The surface covered by this nanobody lay on large ribosomal subunit protein bL27, a component of the bacterial ribosome. It was made of short strand segments and their neighbouring loops, and took in residues from both ends of the chain.

The target sequence was: MKLYGGQAAIAGNIIVRQRGTKFWPGEGVGMGKDHTIFATTDGAVKFHKGLKNRTFISVLPVAEAAE

The starting nanobody was: EVQLVESGGGLVQPGGSLTLSCAASGFTFSAYSMAWYRQAPGKKRELVAGINIYGIPNYMDSVKGRFTISRDNAKNSVYLQMNSLRAEDTAVYYCATLIIDDDVLERVWGQGTLVTVSS

In silico complex, binder last:
Amino acid sequence: MKLYGGQAAIAGNIIVRQRGTKFWPGEGVGMGKDHTIFATTDGAVKFHKGLKNRTFISVLPVAEAAE
Amino acid sequence: EVQLVESGGGLVQPGGSLTLSCAASGFTFSAYSMAWYRQAPGKKRELVAGINIYGIPNYMDSVKGRFTISRDNAKNSVYLQMNSLRAEDTAVYYCATLIIDDDVLERVWGQGTLVTVSS
Repeated sequence: MKLYGGQAAIAGNIIVRQRGTKFWPGEGVGMGKDHTIFATTDGAVKFHKGLKNRTFISVLPVAEAAE
Repeated sequence: EVQLVESGGGLVQPGGSLTLSCAASGFTFSAYSMAWYRQAPGKKRELVAGINIYGIPNYMDSVKGRFTISRDNAKNSVYLQMNSLRAEDTAVYYCATLIIDDDVLERVWGQGTLVTVSS
């Protein structure tokens, strides 16, 4: 269960519950001891490929001066 | 116009319970995470609880086990059930969301509802 890319997240929001590391934490995102991916800041949820062809989840301010 | 309207605040004794409601309008409620914040006199506004679009909650440590956030997408409403209330829970409680419209982020707050926990 996960938020869609391009959706807004509020700091603290759970983005993905997982048992392993199907998704990796990117910018604006943390991972708990149970591998839950959560927002550490407010912003837009982005899914992207990164190192070792892993899927990362980031929470980024959307193109705006207030970031 | 995006609006959030809180209700349910009031005076309650320590150890008591109170349910806050937030009615949302002007946006597709089911597509956005919702949150409750609070602000005590002389303190900064702090996140109390959040809930994602699938209904999965997150809580600040001091309210875990006492407060429950929930949402009802059919009624465009989010709720905060507050149990075992303490004096330090006294604050104005705000319903909030973060709207993305055409890549612009907008923070939306309600007007707040006062909760007073008196001994």

Numbering runs sequentially along each chain and follows no antibody scheme. All structures and binding effects described here were predicted by computation, and none should be taken as an experimental result. Each variant was built on the best design so far, called the template, and compared with it. All swaps were in the binder.

The first variant combined Asn58Ala in CDR2 with Val104Tyr in CDR3 and was predicted to destabilize the complex. One swap removed a polar amide and the other added an aromatic ring. Neither this variant nor the starting design could be placed reliably on the target, so contacts offered no explanation. The starting design remained the template.

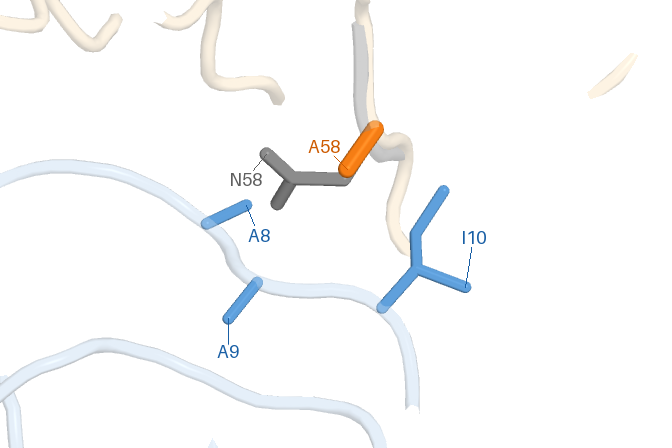
Asn58Ala is shown with target Ala8, Ala9 and Ile10, the old binder laid onto the new pose, with the old side chain gray, the new one orange and target residues blue. In every panel, a dashed line is a polar contact in that particular model; the text goes by what most predictions agree on, which may be fewer bonds.

Asn52Arg and Asn58Phe, both in CDR2, were also predicted to destabilize the complex. Two small amides gave way to a long cation and a hydrophobic ring, but with the binding mode still uncertain, the loss could not be traced to any contact. Both swaps were dropped.

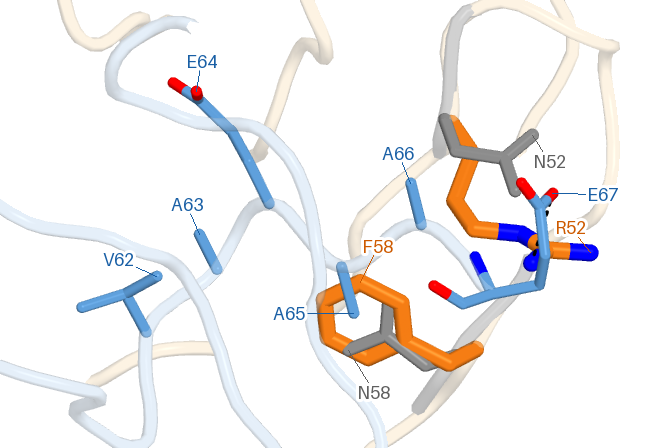
Asn58Phe and Asn52Arg appear with target Val62 through Glu67, the old binder laid onto the new pose.

Ile51Thr and Ile56Asp, again in CDR2, were predicted to stabilize the complex. A defined pose now emerged, in which binder Asp56 lay against target Ile14 and formed a salt bridge with target Arg17, while binder Thr51 only grazed target Asn13. A charge pair that isoleucine could not supply seemed the likelier source of the gain, although the swaps were not tested separately. This variant became the template.

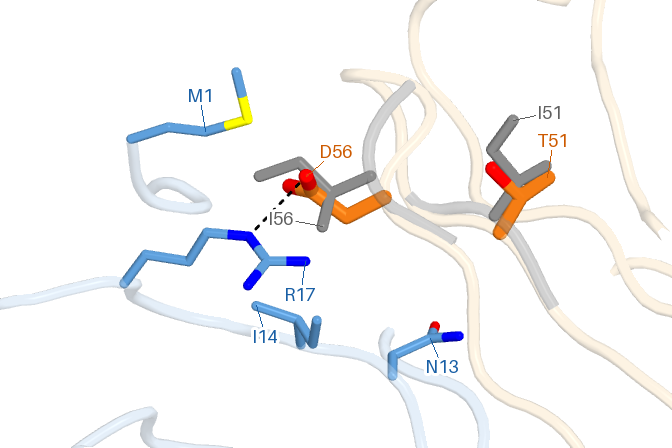
Ile56Asp and Ile51Thr are shown with target Met1, Asn13, Ile14 and Arg17.

In CDR3, Leu105Tyr with Arg107Tyr was predicted to destabilize the complex severely. Binder Leu105 had rested on target Val62 and Glu64, its backbone hydrogen-bonded to that of target Ala63 and Ala65. Binder Arg107 had made salt bridges with target Asp42 and Glu64. The variant had no dependable pose and was discarded. Tyrosine could not replace the positive charge facing this acidic patch, which may have been part of the cost.

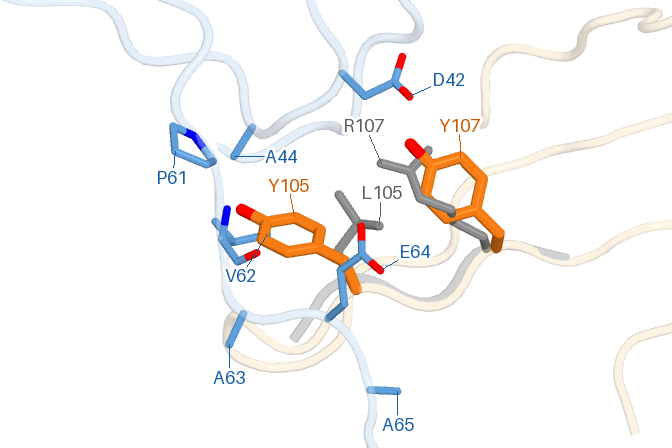
Leu105Tyr and Arg107Tyr are laid onto the earlier pose, with target Asp42, Ala44 and Pro61 through Ala65.

Pairing Ile53Thr in CDR2 with Leu105Lys in CDR3 destabilized the modelled complex. Binder Ile53 had made a hydrophobic contact with target Leu3, and binder Leu105 one with target Val62. Both side chains became more polar, which might have weakened those contacts, but the new placement was too uncertain to tell. The template stayed as it was.

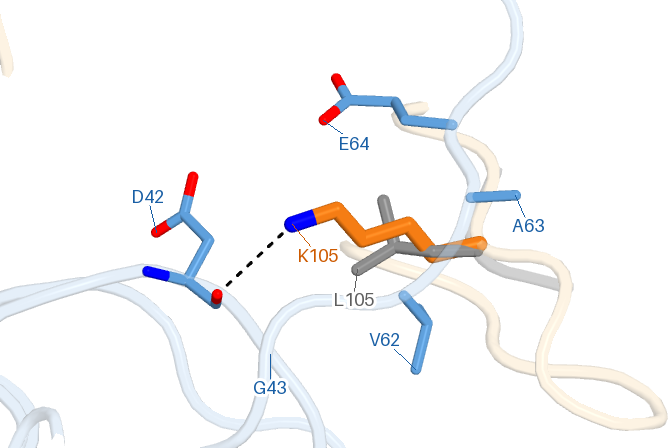
Leu105Lys is shown with target Asp42, Gly43, Val62, Ala63 and Glu64.

Ser33Pro in CDR1 came next with Leu105Ser, and together they were predicted to stabilize the complex. Binder Pro33 gave up the serine's hydrogen bond to target Asn13, but kept the contact with target Ile10 and added target Ala8, a nonpolar pair suited to its ring. Binder Ser105 lost the packing against target Glu64 while retaining target Val62 and both main-chain hydrogen bonds, and its hydroxyl now bonded to the backbone of target Val62 and Ala63. Nearby, binder Ile100 gained contact with target Val62, and binder Leu98 left target Ile10. Either swap could have supplied the benefit, and both entered the template.

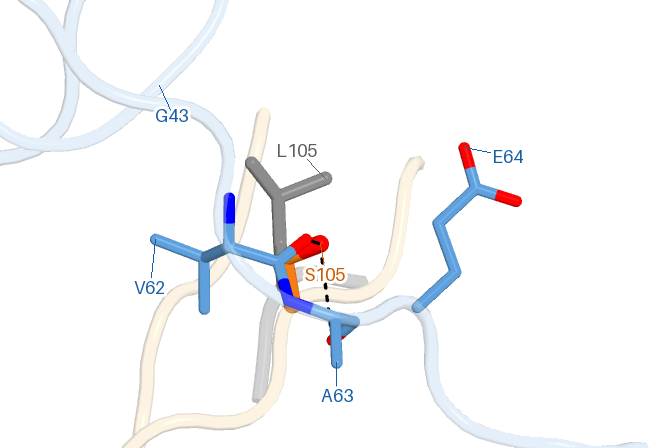
Leu105Ser appears with target Gly43, Val62, Ala63 and Glu64.

For Leu98His and Val104Tyr, both in CDR3, the prediction was a strongly destabilized complex. Binder Leu98 had packed against target Asp42, and binder Val104 against target Ala65. With rings replacing both aliphatic side chains, no trustworthy pose remained, perhaps because the new shapes fitted poorly. Neither swap was kept.

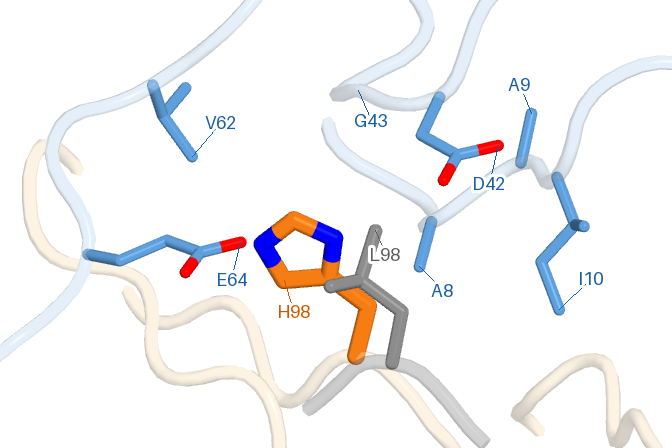
Leu98His is shown with target Ala8 through Ile10, Asp42 and Gly43.

Asn52Met in CDR2 with Val104Ile in CDR3 was likewise predicted to destabilize the complex greatly. Binder Met52 touched target Gln7, Ala9, Asn13 and Ile15, but lost the asparagine's hydrogen bond to the backbone of target Ile14. Binder Ile104 simply kept the contact with target Ala65. Elsewhere in CDR2, Tyr54 lost its hydrogen bond to the backbone of target Lys2, and Asp56 shifted its packing from target Ile14 to Arg17. Binder Asn58 picked up target Ile14 and a hydrogen bond to the backbone of target Gly12. The added contacts apparently did not repay the loop's lost hydrogen bonds, and the template was retained.

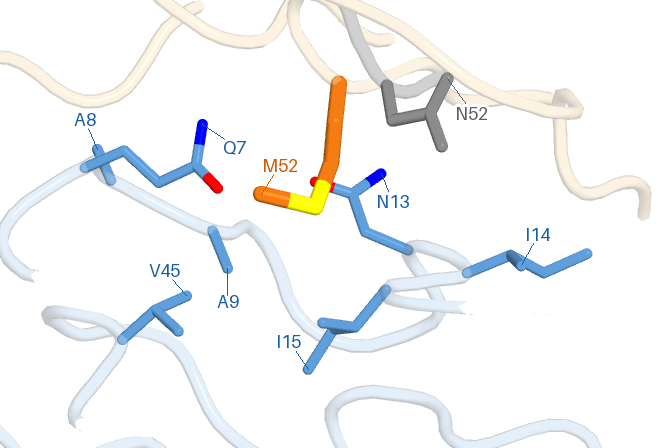
Asn52Met is shown with target Gln7 through Ala9 and Asn13 through Ile15.

A variant carrying Asp56Thr and Ser105Asp was predicted to destabilize the complex sharply. Threonine in CDR2 removed the charge that had paired with target Arg17. Aspartate in CDR3 replaced a hydroxyl bonded to the target backbone with a carboxylate, in the vicinity of target Glu64. Lost attraction and new repulsion were both plausible causes, though no reliable pose was available to check them, and the variant was set aside.

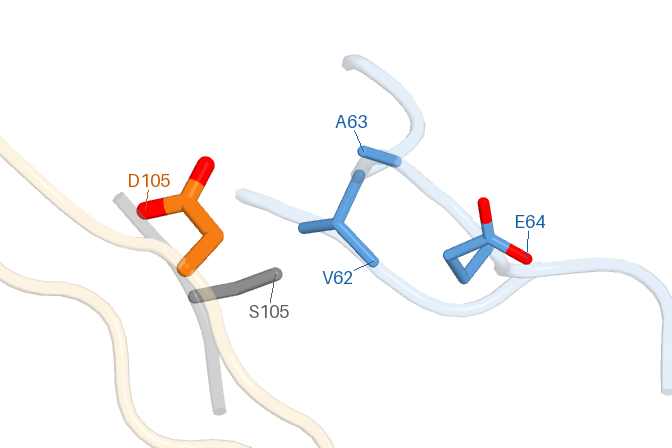
Ser105Asp appears with target Val62, Ala63 and Glu64.

Asn58Ala returned alongside Leu98Phe, and the modelled complex was heavily destabilized. Binder Asn58 had lain against target Gly12 and made a hydrogen bond to target Asn13 that an alanine side chain could not form. Phenylalanine added bulk where binder Leu98 had met target Asp42. Either might explain why the pose became uncertain, and neither was carried forward.

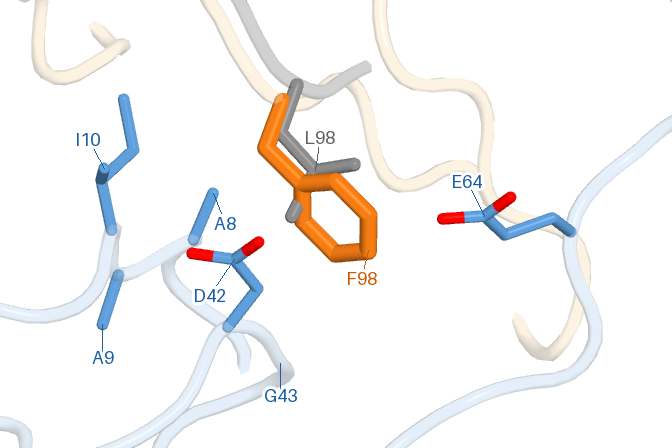
Leu98Phe is shown with target Ala8 through Ile10, Asp42, Gly43 and Glu64.

With Asn52Ile and Leu98Val, a large destabilization was again predicted. Like methionine earlier, isoleucine at binder position 52 had no side-chain group to bond to the backbone of target Ile14, while valine shortened the reach of position 98 toward target Asp42. These remained inferences, since the variant could not be positioned with confidence. The template was unchanged.

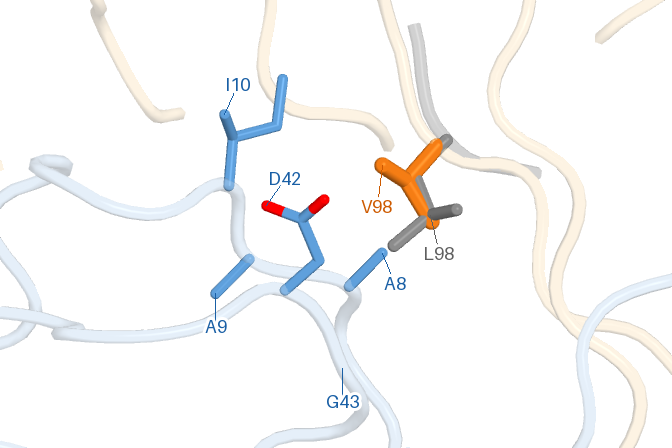
Leu98Val appears with target Ala8 through Ile10, Asp42 and Gly43.

Ile53Met together with Val104Tyr was predicted to destabilize the complex, and was not adopted. Binder Met53 still met target Leu3, binder Tyr104 still met target Ala65, and binder Leu98 gained target Gly43, so the contacts did not explain the decline. The pose did survive a tyrosine at 104, hinting that Leu98His had contributed to the larger loss when it accompanied that swap.

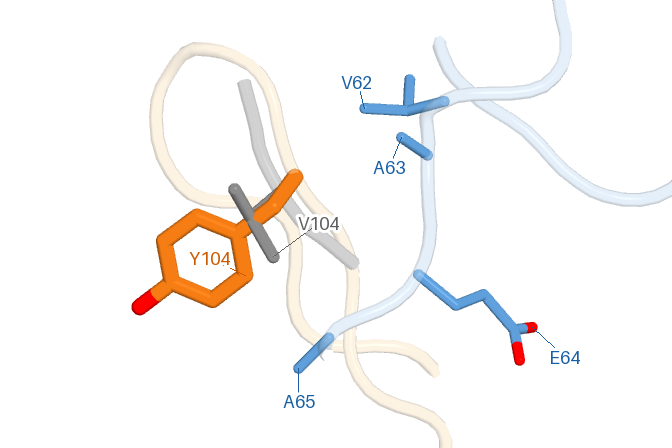
Val104Tyr is shown with target Val62 through Ala65.

Ala31Phe in CDR1 and Thr51Arg in CDR2 were predicted to leave the complex far less stable. Binder Ala31 had only brushed target Gln7, as binder Thr51 had target Asn13, yet the variant had no convincing pose. A light contact need not mean spare room, and these much larger side chains may have crowded the interface or disturbed their own loops. Both were dropped.

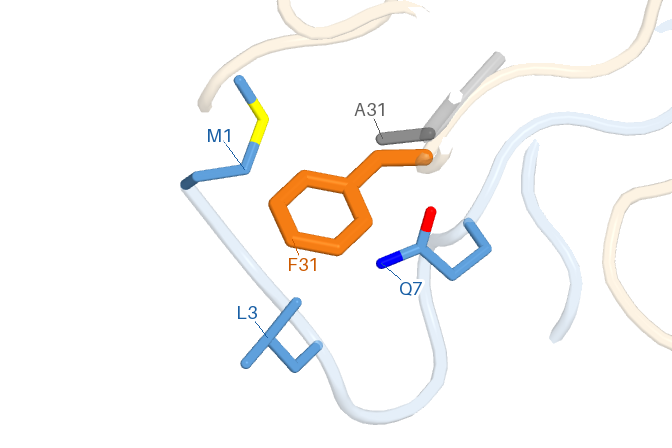
Ala31Phe appears with target Met1, Leu3 and Gln7.

Asp56Ile and Ser105Leu restored two starting residues and were predicted to destabilize the complex. Binder Ile56 packed against target Met1 and Ile14 but had no salt bridge to target Arg17. Binder Leu105 contacted target Gly43 and Val62 and kept the main-chain pairing, without the serine's side-chain hydrogen bonds. Binder Leu98 regained target Ile10, whereas binder Tyr54 and Ile100 lost their packing against target Lys2 and Val62, respectively. This supported Asp56 and Ser105 as a pair, probably for their polar bonds, and both stayed in the template.

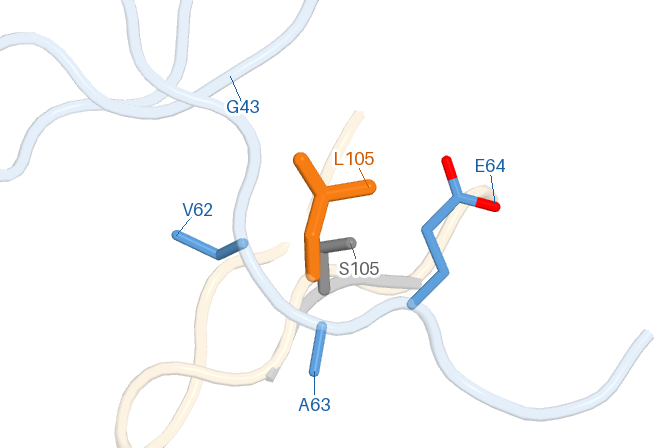
Ser105Leu is shown with target Gly43, Val62, Ala63 and Glu64.

Combining Asn58Phe in CDR2 with Ile100Gln in CDR3 greatly destabilized the predicted complex. Phenylalanine could not keep the asparagine's hydrogen bond to target Asn13, and glutamine brought a polar amide to where binder Ile100 had nestled among target Ala8, Ala44 and Val62. Both looked like chemical mismatches, although the resulting pose was too doubtful to interpret. The variant was discarded.

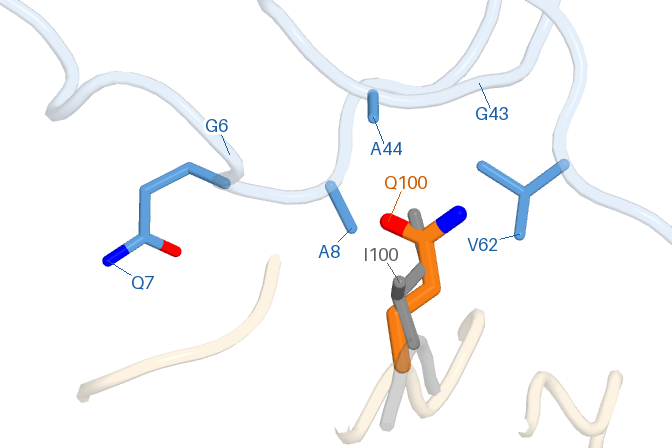
Ile100Gln is laid onto the earlier pose, with target Gly6 through Ala8, Gly43, Ala44 and Val62.

Gly50Ile and Asp56Trp, both in CDR2, were predicted to destabilize the complex severely. Binder Gly50 had made only glancing contact with target Asn13, and there may have been no room for a branched side chain. Tryptophan removed the charge facing target Arg17 and added a large ring where the aspartate had met target Ile14. No clear binding mode was found, and the template stood.

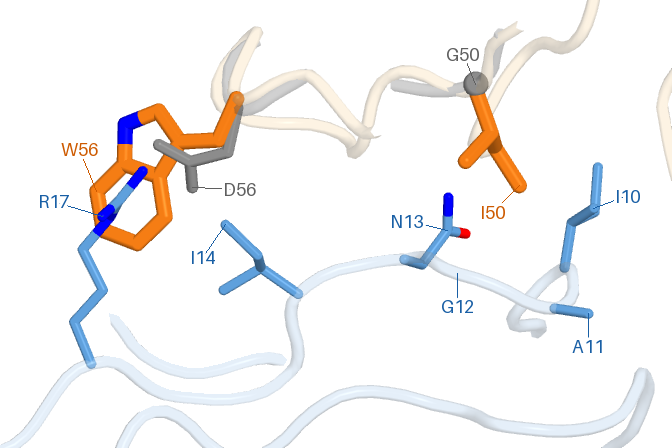
Asp56Trp and Gly50Ile are laid onto the earlier pose, with target Ile10 through Ile14 and Arg17.

Tyr32His in CDR1 with Glu106Arg in CDR3 was predicted to stabilize the complex, and both swaps were kept. Binder Tyr32 had made no persistent target contact, and His32 only skimmed target Gln7. Neither residue at binder position 106 held a steady contact, so direct interactions did not account for the gain. The charge reversal might have suited the acidic surface around target Asp42 and Glu64 from a distance, but its effect was never isolated.

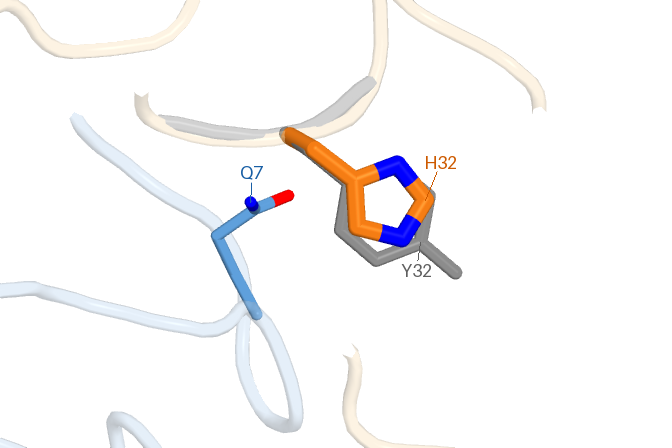
Tyr32His is shown with target Gln7.

That variant was the best design overall, differing from the start by Tyr32His, Ser33Pro, Ile51Thr, Ile56Asp, Leu105Ser and Glu106Arg. Together these swaps were predicted to stabilize the complex greatly, although the interface was modelled with only moderate confidence.

The final sequence was: EVQLVESGGGLVQPGGSLTLSCAASGFTFSAHPMAWYRQAPGKKRELVAGTNIYGDPNYMDSVKGRFTISRDNAKNSVYLQMNSLRAEDTAVYYCATLIIDDDVSRRVWGQGTLVTVSS

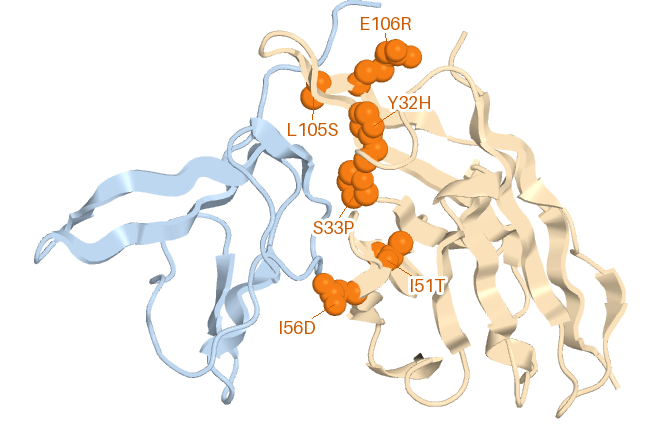
The whole final complex is shown with the target pale blue, the binder pale orange and the side chains that differ from the start as orange spheres.

Against this target, the predictions favored a binder with compact polar side chains in CDR2: Asn52 to bond to the backbone of target Ile14, Asn58 to bond to target Asn13, and an acidic Asp56 to pair with target Arg17. Beside them, binder Ile53 and Tyr54 provided hydrophobic and aromatic cover for the target's N-terminal residues around Leu3. In CDR1, small nonpolar Pro33 and Ala35 met target Ile10. In CDR3, the favored arrangement placed aliphatic Leu98, Ile100 and Val104 across target Ala8, Asp42, Ala44, Val62 and Ala65, the small hydroxyl of binder Ser105 along the backbone of the target's C-terminal segment, and the positive charge of binder Arg107 opposite target Asp42.

The predictions disfavored variants that traded the CDR2 amides for hydrophobic residues, removed either salt-bridging charge, made position 100 polar, reshaped Leu98, or added bulk at binder positions 31, 50, 51 or 104. Because every variant carried two swaps, each of these single-position preferences remained an inference.